The starting design is a nanobody that sits against the toxin RelG mainly through its CDR2 and CDR3 loops.

RelG sequence: MSGYELRITSSAAKSLMKLPRVEQKRIRTAVDALPADPRPHGVTKLSGTTDSYRIRVGNYRIVYTIDDGELIIVVVRIGHRKEVYNR

Starting nanobody: AVQLQASGGGFVQPGGSLRLSCAASGFNTSDITIGWFRQAPGKEREFVSAILWALGWTYYADSVKGRFTISRDNSKNTVYLQMNSLRAEDTATYYCAAVRLYITKKAERYRYWGQGTQVTVSS

Here is the predicted structure of the unmutated complex.
Amino acid sequence: MSGYELRITSSAAKSLMKLPRVEQKRIRTAVDALPADPRPHGVTKLSGTTDSYRIRVGNYRIVYTIDDGELIIVVVRIGHRKEVYNR
Amino acid sequence: AVQLQASGGGFVQPGGSLRLSCAASGFNTSDITIGWFRQAPGKEREFVSAILWALGWTYYADSVKGRFTISRDNSKNTVYLQMNSLRAEDTATYYCAAVRLYITKKAERYRYWGQGTQVTVSS
Repeated sequence: MSGYELRITSSAAKSLMKLPRVEQKRIRTAVDALPADPRPHGVTKLSGTTDSYRIRVGNYRIVYTIDDGELIIVVVRIGHRKEVYNR
Repeated sequence: AVQLQASGGGFVQPGGSLRLSCAASGFNTSDITIGWFRQAPGKEREFVSAILWALGWTYYADSVKGRFTISRDNSKNTVYLQMNSLRAEDTATYYCAAVRLYITKKAERYRYWGQGTQVTVSS
């Protein structure tokens, strides 16, 4: 049940460090739950051939991958949903 | 060069406290996890606690939750393990170890290991 390990990319960790502490804590709670429930209720699967997923935590989207063979979850990107504003 | 040095072990009575230190040098603290592991004679090395340095996220083995606290001091590049309410089964050699960007309890993921420090809990 606790067989999955977590990895976080340097870019995702850097993005997290810039957020308010309240949001960091909220995102941490969601990320820490992934090893026990890698595909939680409400998750969105991305792309047809990759094992990539997105969850929403408040106004943030967390993109991660699952490797069911190695039992590894990699948090690859964290972004604010409103940052779809458009340059 | 990357170096880890664990210290602070000793003899203590059951119910007592010790604080272990793990001095780290040569690491980019923005991307490492420091973990504590322990090994008693005749047993496999087991996970005790870890901290993801940049974010301050802490993790504990169930057997030590509520008794042990891991923390870090950026100014000294040092991680501490405060061990309270010690029991005989906490007797072991304690090791600190480091890995980049994993949040893991698996010793085989940790690439860098310090020398051990002995903790003995005995009447």

Residues are numbered sequentially along each chain, not by an antibody scheme. All structures, and all verdicts on whether binding rises, falls or holds, are computed rather than measured.

In the binder's CDR2, Leu55 rests against target Leu16 and Met17, and Trp57 against target Leu16 and Arg28. The backbone of binder Thr58 hydrogen-bonds to that arginine, and binder Tyr59 to target Asp32. CDR3 runs along a target strand, where binder Leu101 and Ile103 pair their backbones with target Ile8 and Leu6, and binder Tyr102 lies against target Arg7. Target Glu5 receives a hydrogen bond from binder Thr104 and salt bridges from binder Lys106 and Arg109.

## Mutant 1

What happens when the binder takes Trp57→Tyr, Leu101→Met and Tyr102→Trp together?

The swaps are predicted to weaken binding greatly, so the starting design stays. The original residues touch target Leu16 and Arg28 in the helices and the stretch from Arg7 to Thr9. The mutant cannot be placed reliably on RelG, and no single swap can be blamed.

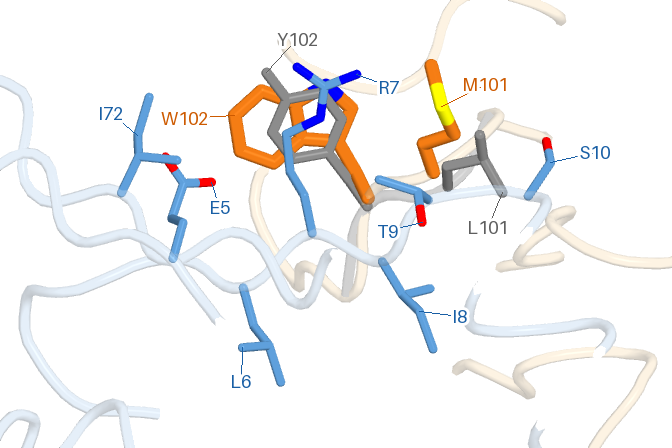
Leu101→Met and Tyr102→Trp are shown near target Arg7, Ile8 and Thr9, with old side chains gray, new ones orange and target residues blue. The close-ups each come from a single predicted structure, whose polar contacts are dashed; the text counts only contacts that most of the models share.

## Mutant 2

Does Lys106→Arg in CDR3 make a difference?

Predicted binding is essentially unchanged, and the swap is not kept. Both side chains are positive, and arginine reproduces lysine's contact and salt bridge with target Glu5, which probably makes them interchangeable here.

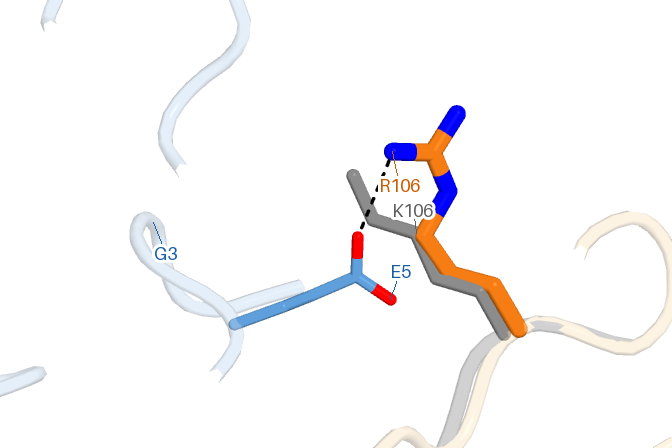
Lys106→Arg is shown with target Gly3 and Glu5.

## Mutant 3

How does CDR3 take the polar swap Leu101→Gln?

The mutant is a better predicted binder and becomes the best design so far. Glutamine keeps the backbone bond to target Ile8 and trades leucine's contact with target Thr9 for a hydrogen bond to target Arg7. CDR1 also engages, with binder Ser30 touching target Lys14 and binder Asp31 hydrogen-bonding to target Ser10. An amide may suit these polar surroundings better than a hydrocarbon does.

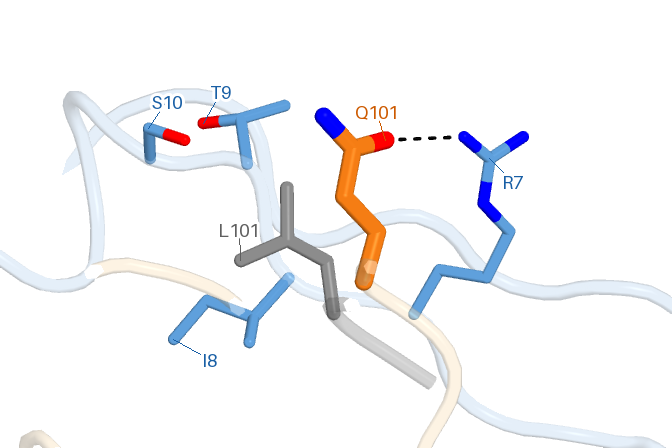
Leu101→Gln is shown with target Arg7, Ile8, Thr9 and Ser10.

## Mutant 4

What follows from Arg109→Asn in CDR3?

This mutant scores far below the best design so far and is dropped. Arginine forms a salt bridge with target Glu5, whereas the short, neutral asparagine makes no lasting contact with RelG. Lost charge and reach are the likely causes.

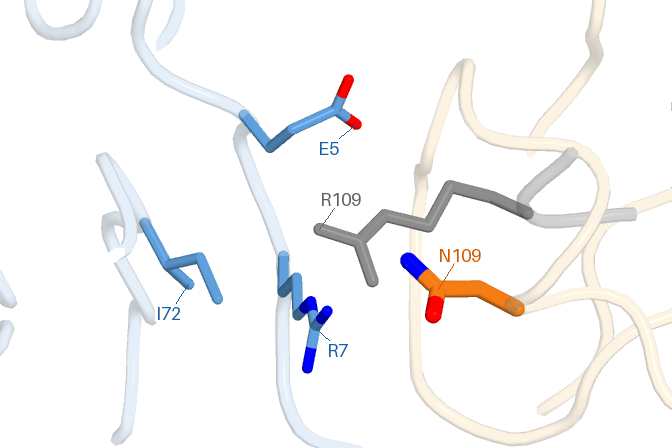
Arg109→Asn is shown with target Glu5, Arg7 and Ile72.

## Mutant 5

How does Tyr102→Asn, replacing a CDR3 ring with a small amide, fare?

It is predicted to be harmful, so tyrosine stays. Asparagine still touches target Arg7 and adds a hydrogen bond to target Glu5. However, binder Lys106 loses its salt bridge to that glutamate, binder Gln101 switches its hydrogen bond from target Arg7 to Ser10, and binder Arg109 ends up near the similarly positive Arg7. These shifts may outweigh the new bond.

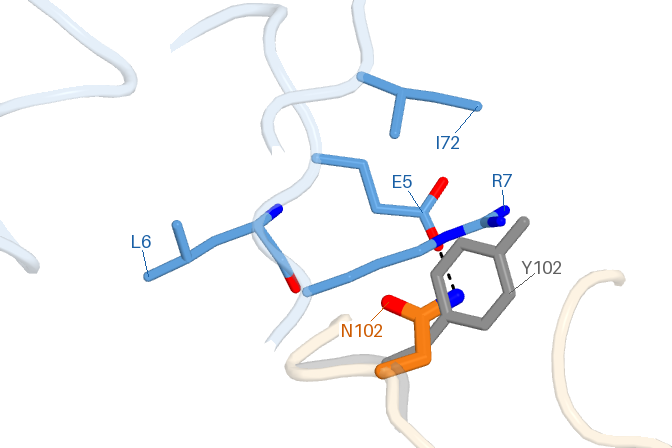
Tyr102→Asn is shown with target Glu5, Leu6, Arg7 and Ile72.

## Mutant 6

What about the longer amide of Tyr102→Gln?

The result is a much poorer predicted binder than the best design so far, and it is set aside. Glutamine maintains contact with target Arg7, but binder Gln101 again loses its hydrogen bond to that residue, and binder Arg109 again lies close to it. The tyrosine ring may help organize this charged patch.

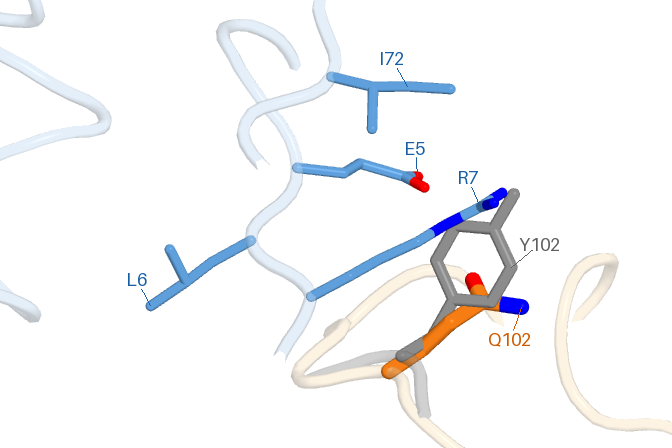
Tyr102→Gln is shown beside target Glu5 and Arg7.

## Mutant 7

What is the joint effect of Leu52→Met in CDR2 and Tyr102→Leu and Lys106→Tyr in CDR3?

Together they are predicted to weaken binding sharply, and none is carried forward. Binder Met52 touches target Ile8 as leucine did, but binder Leu102 only grazes the strand around target Arg7. Binder Tyr106 meets target Glu5 without lysine's salt bridge. Binder Ile103 also loses its packing against target Leu6, and binder Ser30 its contact with target Lys14. The cost cannot be assigned to any one swap.

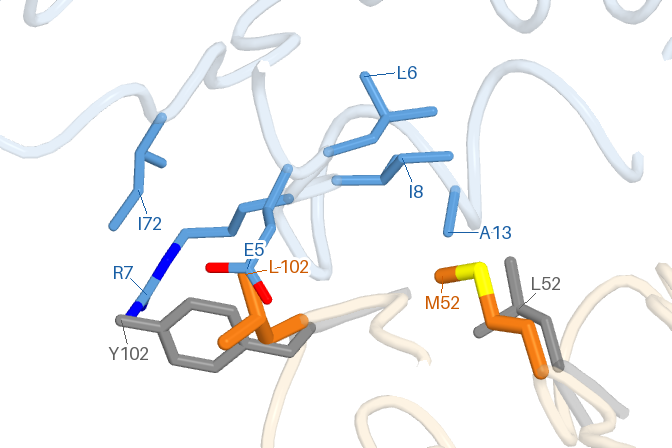
Tyr102→Leu and Leu52→Met are shown with target Glu5, Arg7, Ile8 and Ala13.

## Mutant 8

How does CDR2 respond to Trp57→Met?

The swap is predicted to be very harmful, and tryptophan is retained. Its broad ring lies against target Leu16 and Arg28, a surface that slim, flexible methionine may be unable to cover. The mutant has no trustworthy modelled position, so its contacts are unknown.

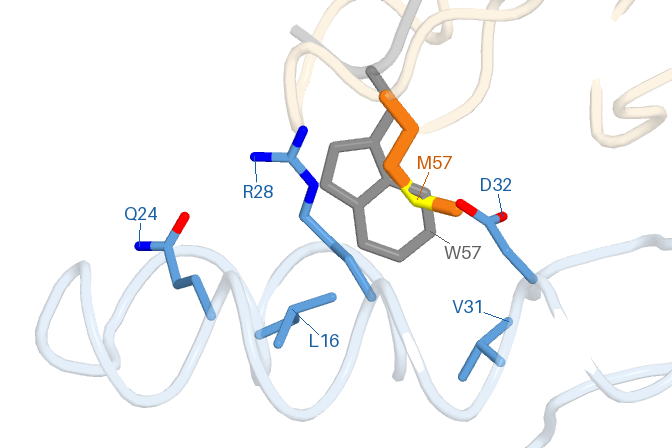
Trp57→Met is shown with target Leu16, Arg28, Val31 and Asp32.

## Mutant 9

What does a negative charge in CDR1, through Ser30→Asp, do?

The mutant scores about level with the best design so far and is not adopted. Aspartate preserves serine's contact with target Lys14 and adds a salt bridge to it. The cost of drawing both charges out of water may cancel their attraction.

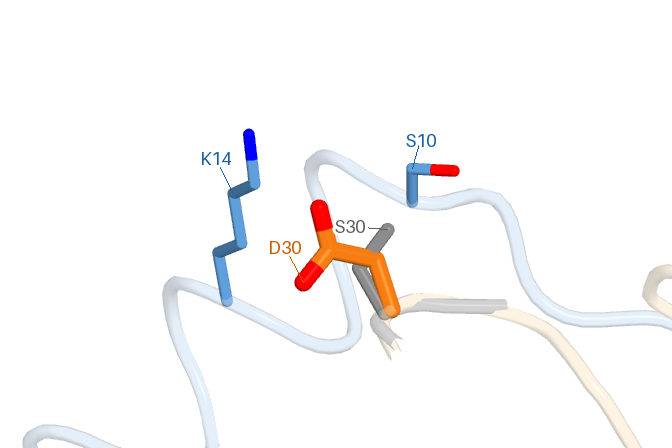
Ser30→Asp is shown with target Ser10 and Lys14.

## Mutant 10

How does the aromatic swap Arg109→Tyr play out in CDR3?

It is predicted to weaken binding, so arginine stays. Tyrosine leans on target Arg7 and hydrogen-bonds to it, but the salt bridge to target Glu5 is gone. Binder Asp31 and Gln101 lose their hydrogen bonds to target Ser10 and Arg7, and binder Tyr59 its packing against target Asp32. As with asparagine, the result suggests that positive charge matters here.

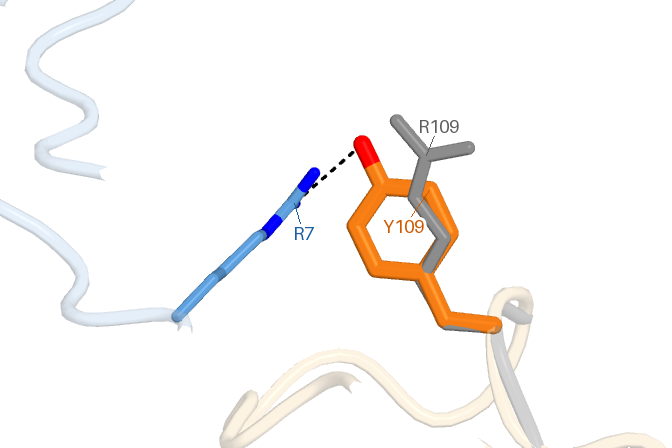
Arg109→Tyr is shown beside target Arg7, with the old binder overlaid on the new pose.

## Mutant 11

What comes of adding a positive charge to CDR3 with Tyr102→Arg?

The mutant scores far below the best design so far and is discarded. The new arginine forms a salt bridge with target Glu5, but it also takes tyrosine's place against target Arg7, where repulsion plausibly outweighs the gain. Binder Asp31 loses its packing against target Ser10 as well.

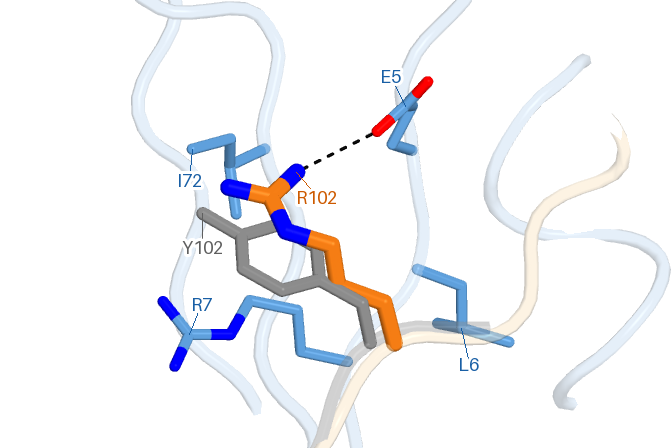
Tyr102→Arg is shown with target Glu5, Leu6, Arg7 and Ile72.

## Mutant 12

Does Ile103→Ser, in the strand-pairing part of CDR3, matter?

It gives a poorer predicted binder, so isoleucine remains. Serine hydrogen-bonds to target Glu5 but gives up both the backbone bond and the packing with target Leu6, while binder Arg109 comes near target Arg7. Isoleucine, hydrophobic and well suited to strands, probably holds this segment in register.

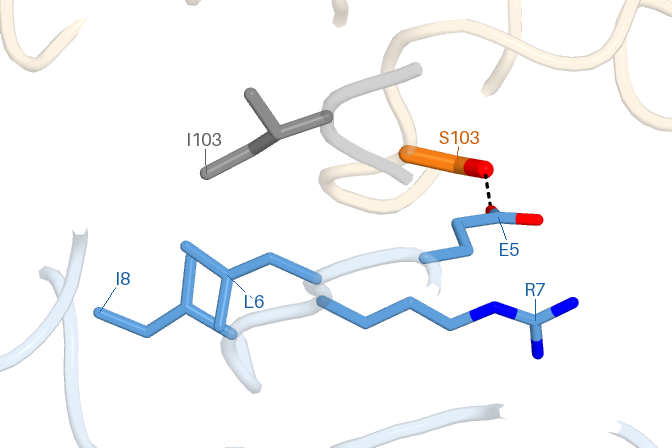
Ile103→Ser is shown with target Glu5, Leu6, Arg7 and Ile8.

## Mutant 13

How does Ser30→Glu, a longer acid in CDR1, compare?

It is predicted to be harmless but brings no gain, and serine is kept. Where serine touches target Lys14, glutamate only brushes that residue and target Ala13. Taken with the aspartate result, this suggests that the position contributes little.

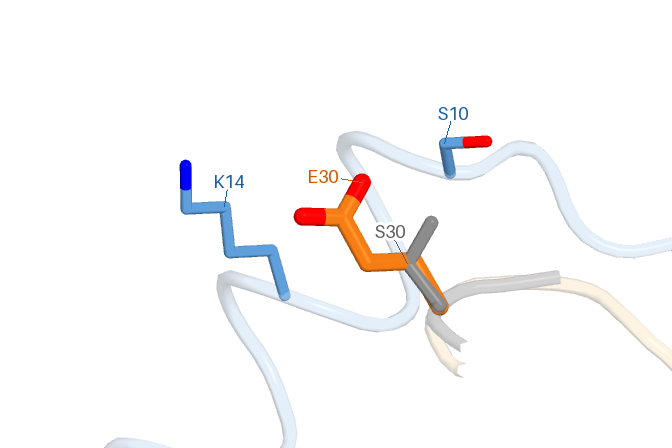
Ser30→Glu is shown with target Ser10 and Lys14.

## Mutant 14

What does the extra bulk of Ala54→Leu do in CDR2?

It is predicted to strengthen binding, and the mutant, which also carries Gln101, becomes the best design so far. Alanine reaches only target Met17, while leucine spreads across target Ala13, Lys14 and Met17. Covering more nonpolar surface on this helix is the likely benefit, even though binder Ser30 loses touch with target Lys14.

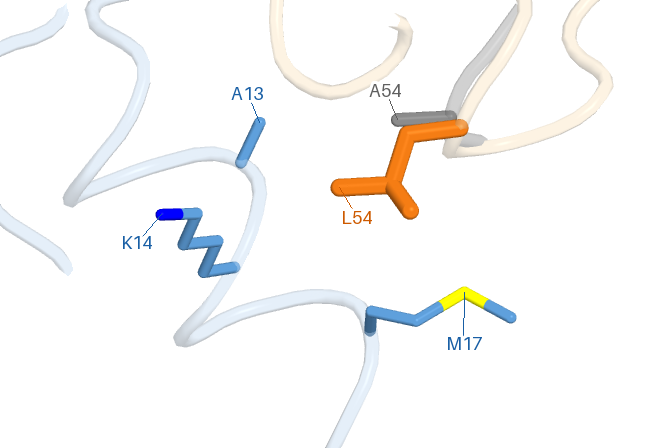
Ala54→Leu is shown with target Ala13, Lys14 and Met17.

## Mutant 15

With binder Leu54 in place, how does Tyr102→Arg fare?

It is again predicted to be very harmful and is rejected. As before, arginine gains a salt bridge to target Glu5 but sets a positive charge against target Arg7, where tyrosine was neutral. The change in CDR2 apparently does nothing to relieve that conflict.

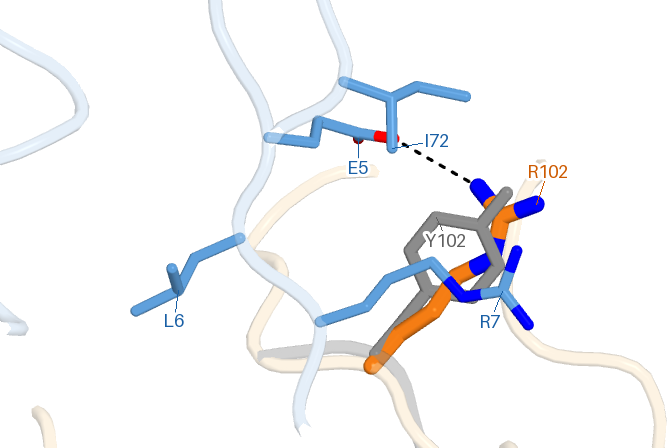
Tyr102→Arg is shown beside target Glu5 and Arg7.

## Mutant 16

What happens when Ile32→Tyr in CDR1 joins Tyr102→Leu and Thr104→Ser in CDR3?

The mutant scores above the best design so far, and all three swaps are kept. Binder position 32 has no stable contact with RelG before or after. Binder Leu102 lies against target Glu5 as well as Arg7, and binder Ser104 preserves threonine's hydrogen bond to that glutamate.

Elsewhere, binder Leu52 and Trp57 gain contact with target Ile8, and binder Gln101 rests against target Arg7 instead of hydrogen-bonding to it. Binder Asp31 and Leu54 lose their packing against target Ser10 and Lys14. A closer fit around Ile8 may help, but no swap can be credited alone, particularly as Leu102 also appears in the much poorer predicted binder of mutant 7.

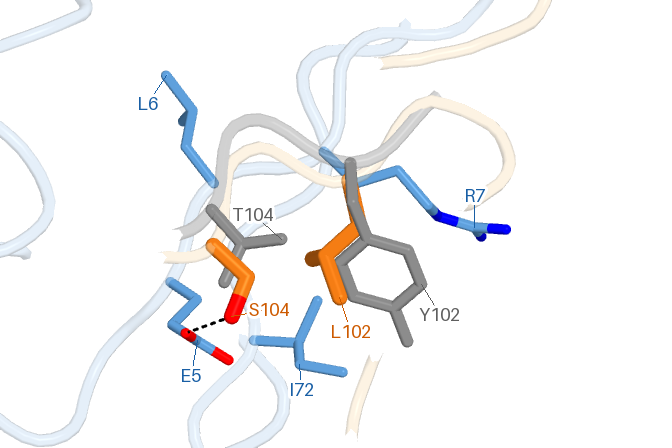
Tyr102→Leu and Thr104→Ser are shown with target Glu5, Leu6, Arg7 and Ile72.

## What RelG wants from a binder

The best design overall carries Ile32→Tyr, Ala54→Leu, Leu101→Gln, Tyr102→Leu and Thr104→Ser. It is a far better predicted binder than the starting design, and its interface is modelled with confidence.

Final nanobody: AVQLQASGGGFVQPGGSLRLSCAASGFNTSDYTIGWFRQAPGKEREFVSAILWLLGWTYYADSVKGRFTISRDNSKNTVYLQMNSLRAEDTATYYCAAVRQLISKKAERYRYWGQGTQVTVSS

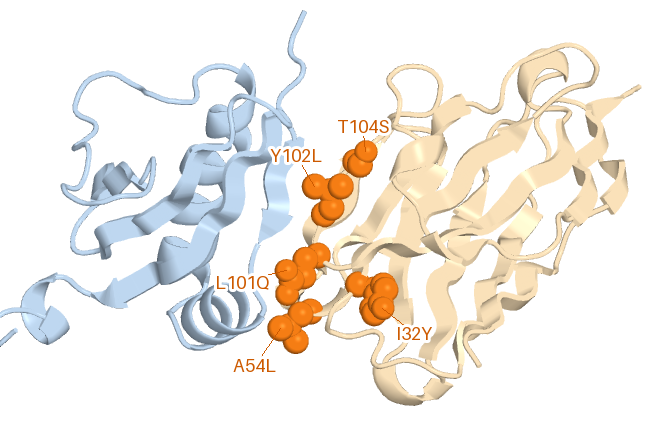
The final complex is shown with RelG in pale blue, the binder in pale orange and the side chains that differ from the start as orange spheres.

In CDR2, the predictions favor a broad hydrophobic surface: leucines at binder positions 52, 54 and 55 and the large ring of Trp57, together covering target Ile8, Ala13, Leu16 and Met17. Beside them, binder Thr58 and Tyr59 supply hydrogen bonds to target Arg28 and Asp32.

In CDR3, they favor hydrophobic Ile103 paired with target Leu6, and polar Gln101, which in the final design lies along target Arg7 to Thr9 and joins binder Asp31 in hydrogen-bonding to target Ser10. Target Glu5 is well served by a positive Arg109 on the binder, a small hydroxyl at 104, and lysine or arginine at 106. Binder position 102 appears to prefer an uncharged, largely nonpolar side chain, either tyrosine or, with suitable accompanying swaps, leucine.

The predictions argue against amides or arginine at binder position 102, against removing the charge at 109, and against trading Trp57 or Ile103 for the smaller residues tried. Acids at binder position 30 bring no predicted gain. A new hydrogen bond or salt bridge is therefore not enough by itself, and should be weighed against the contacts it displaces and any positive charge it brings near target Arg7.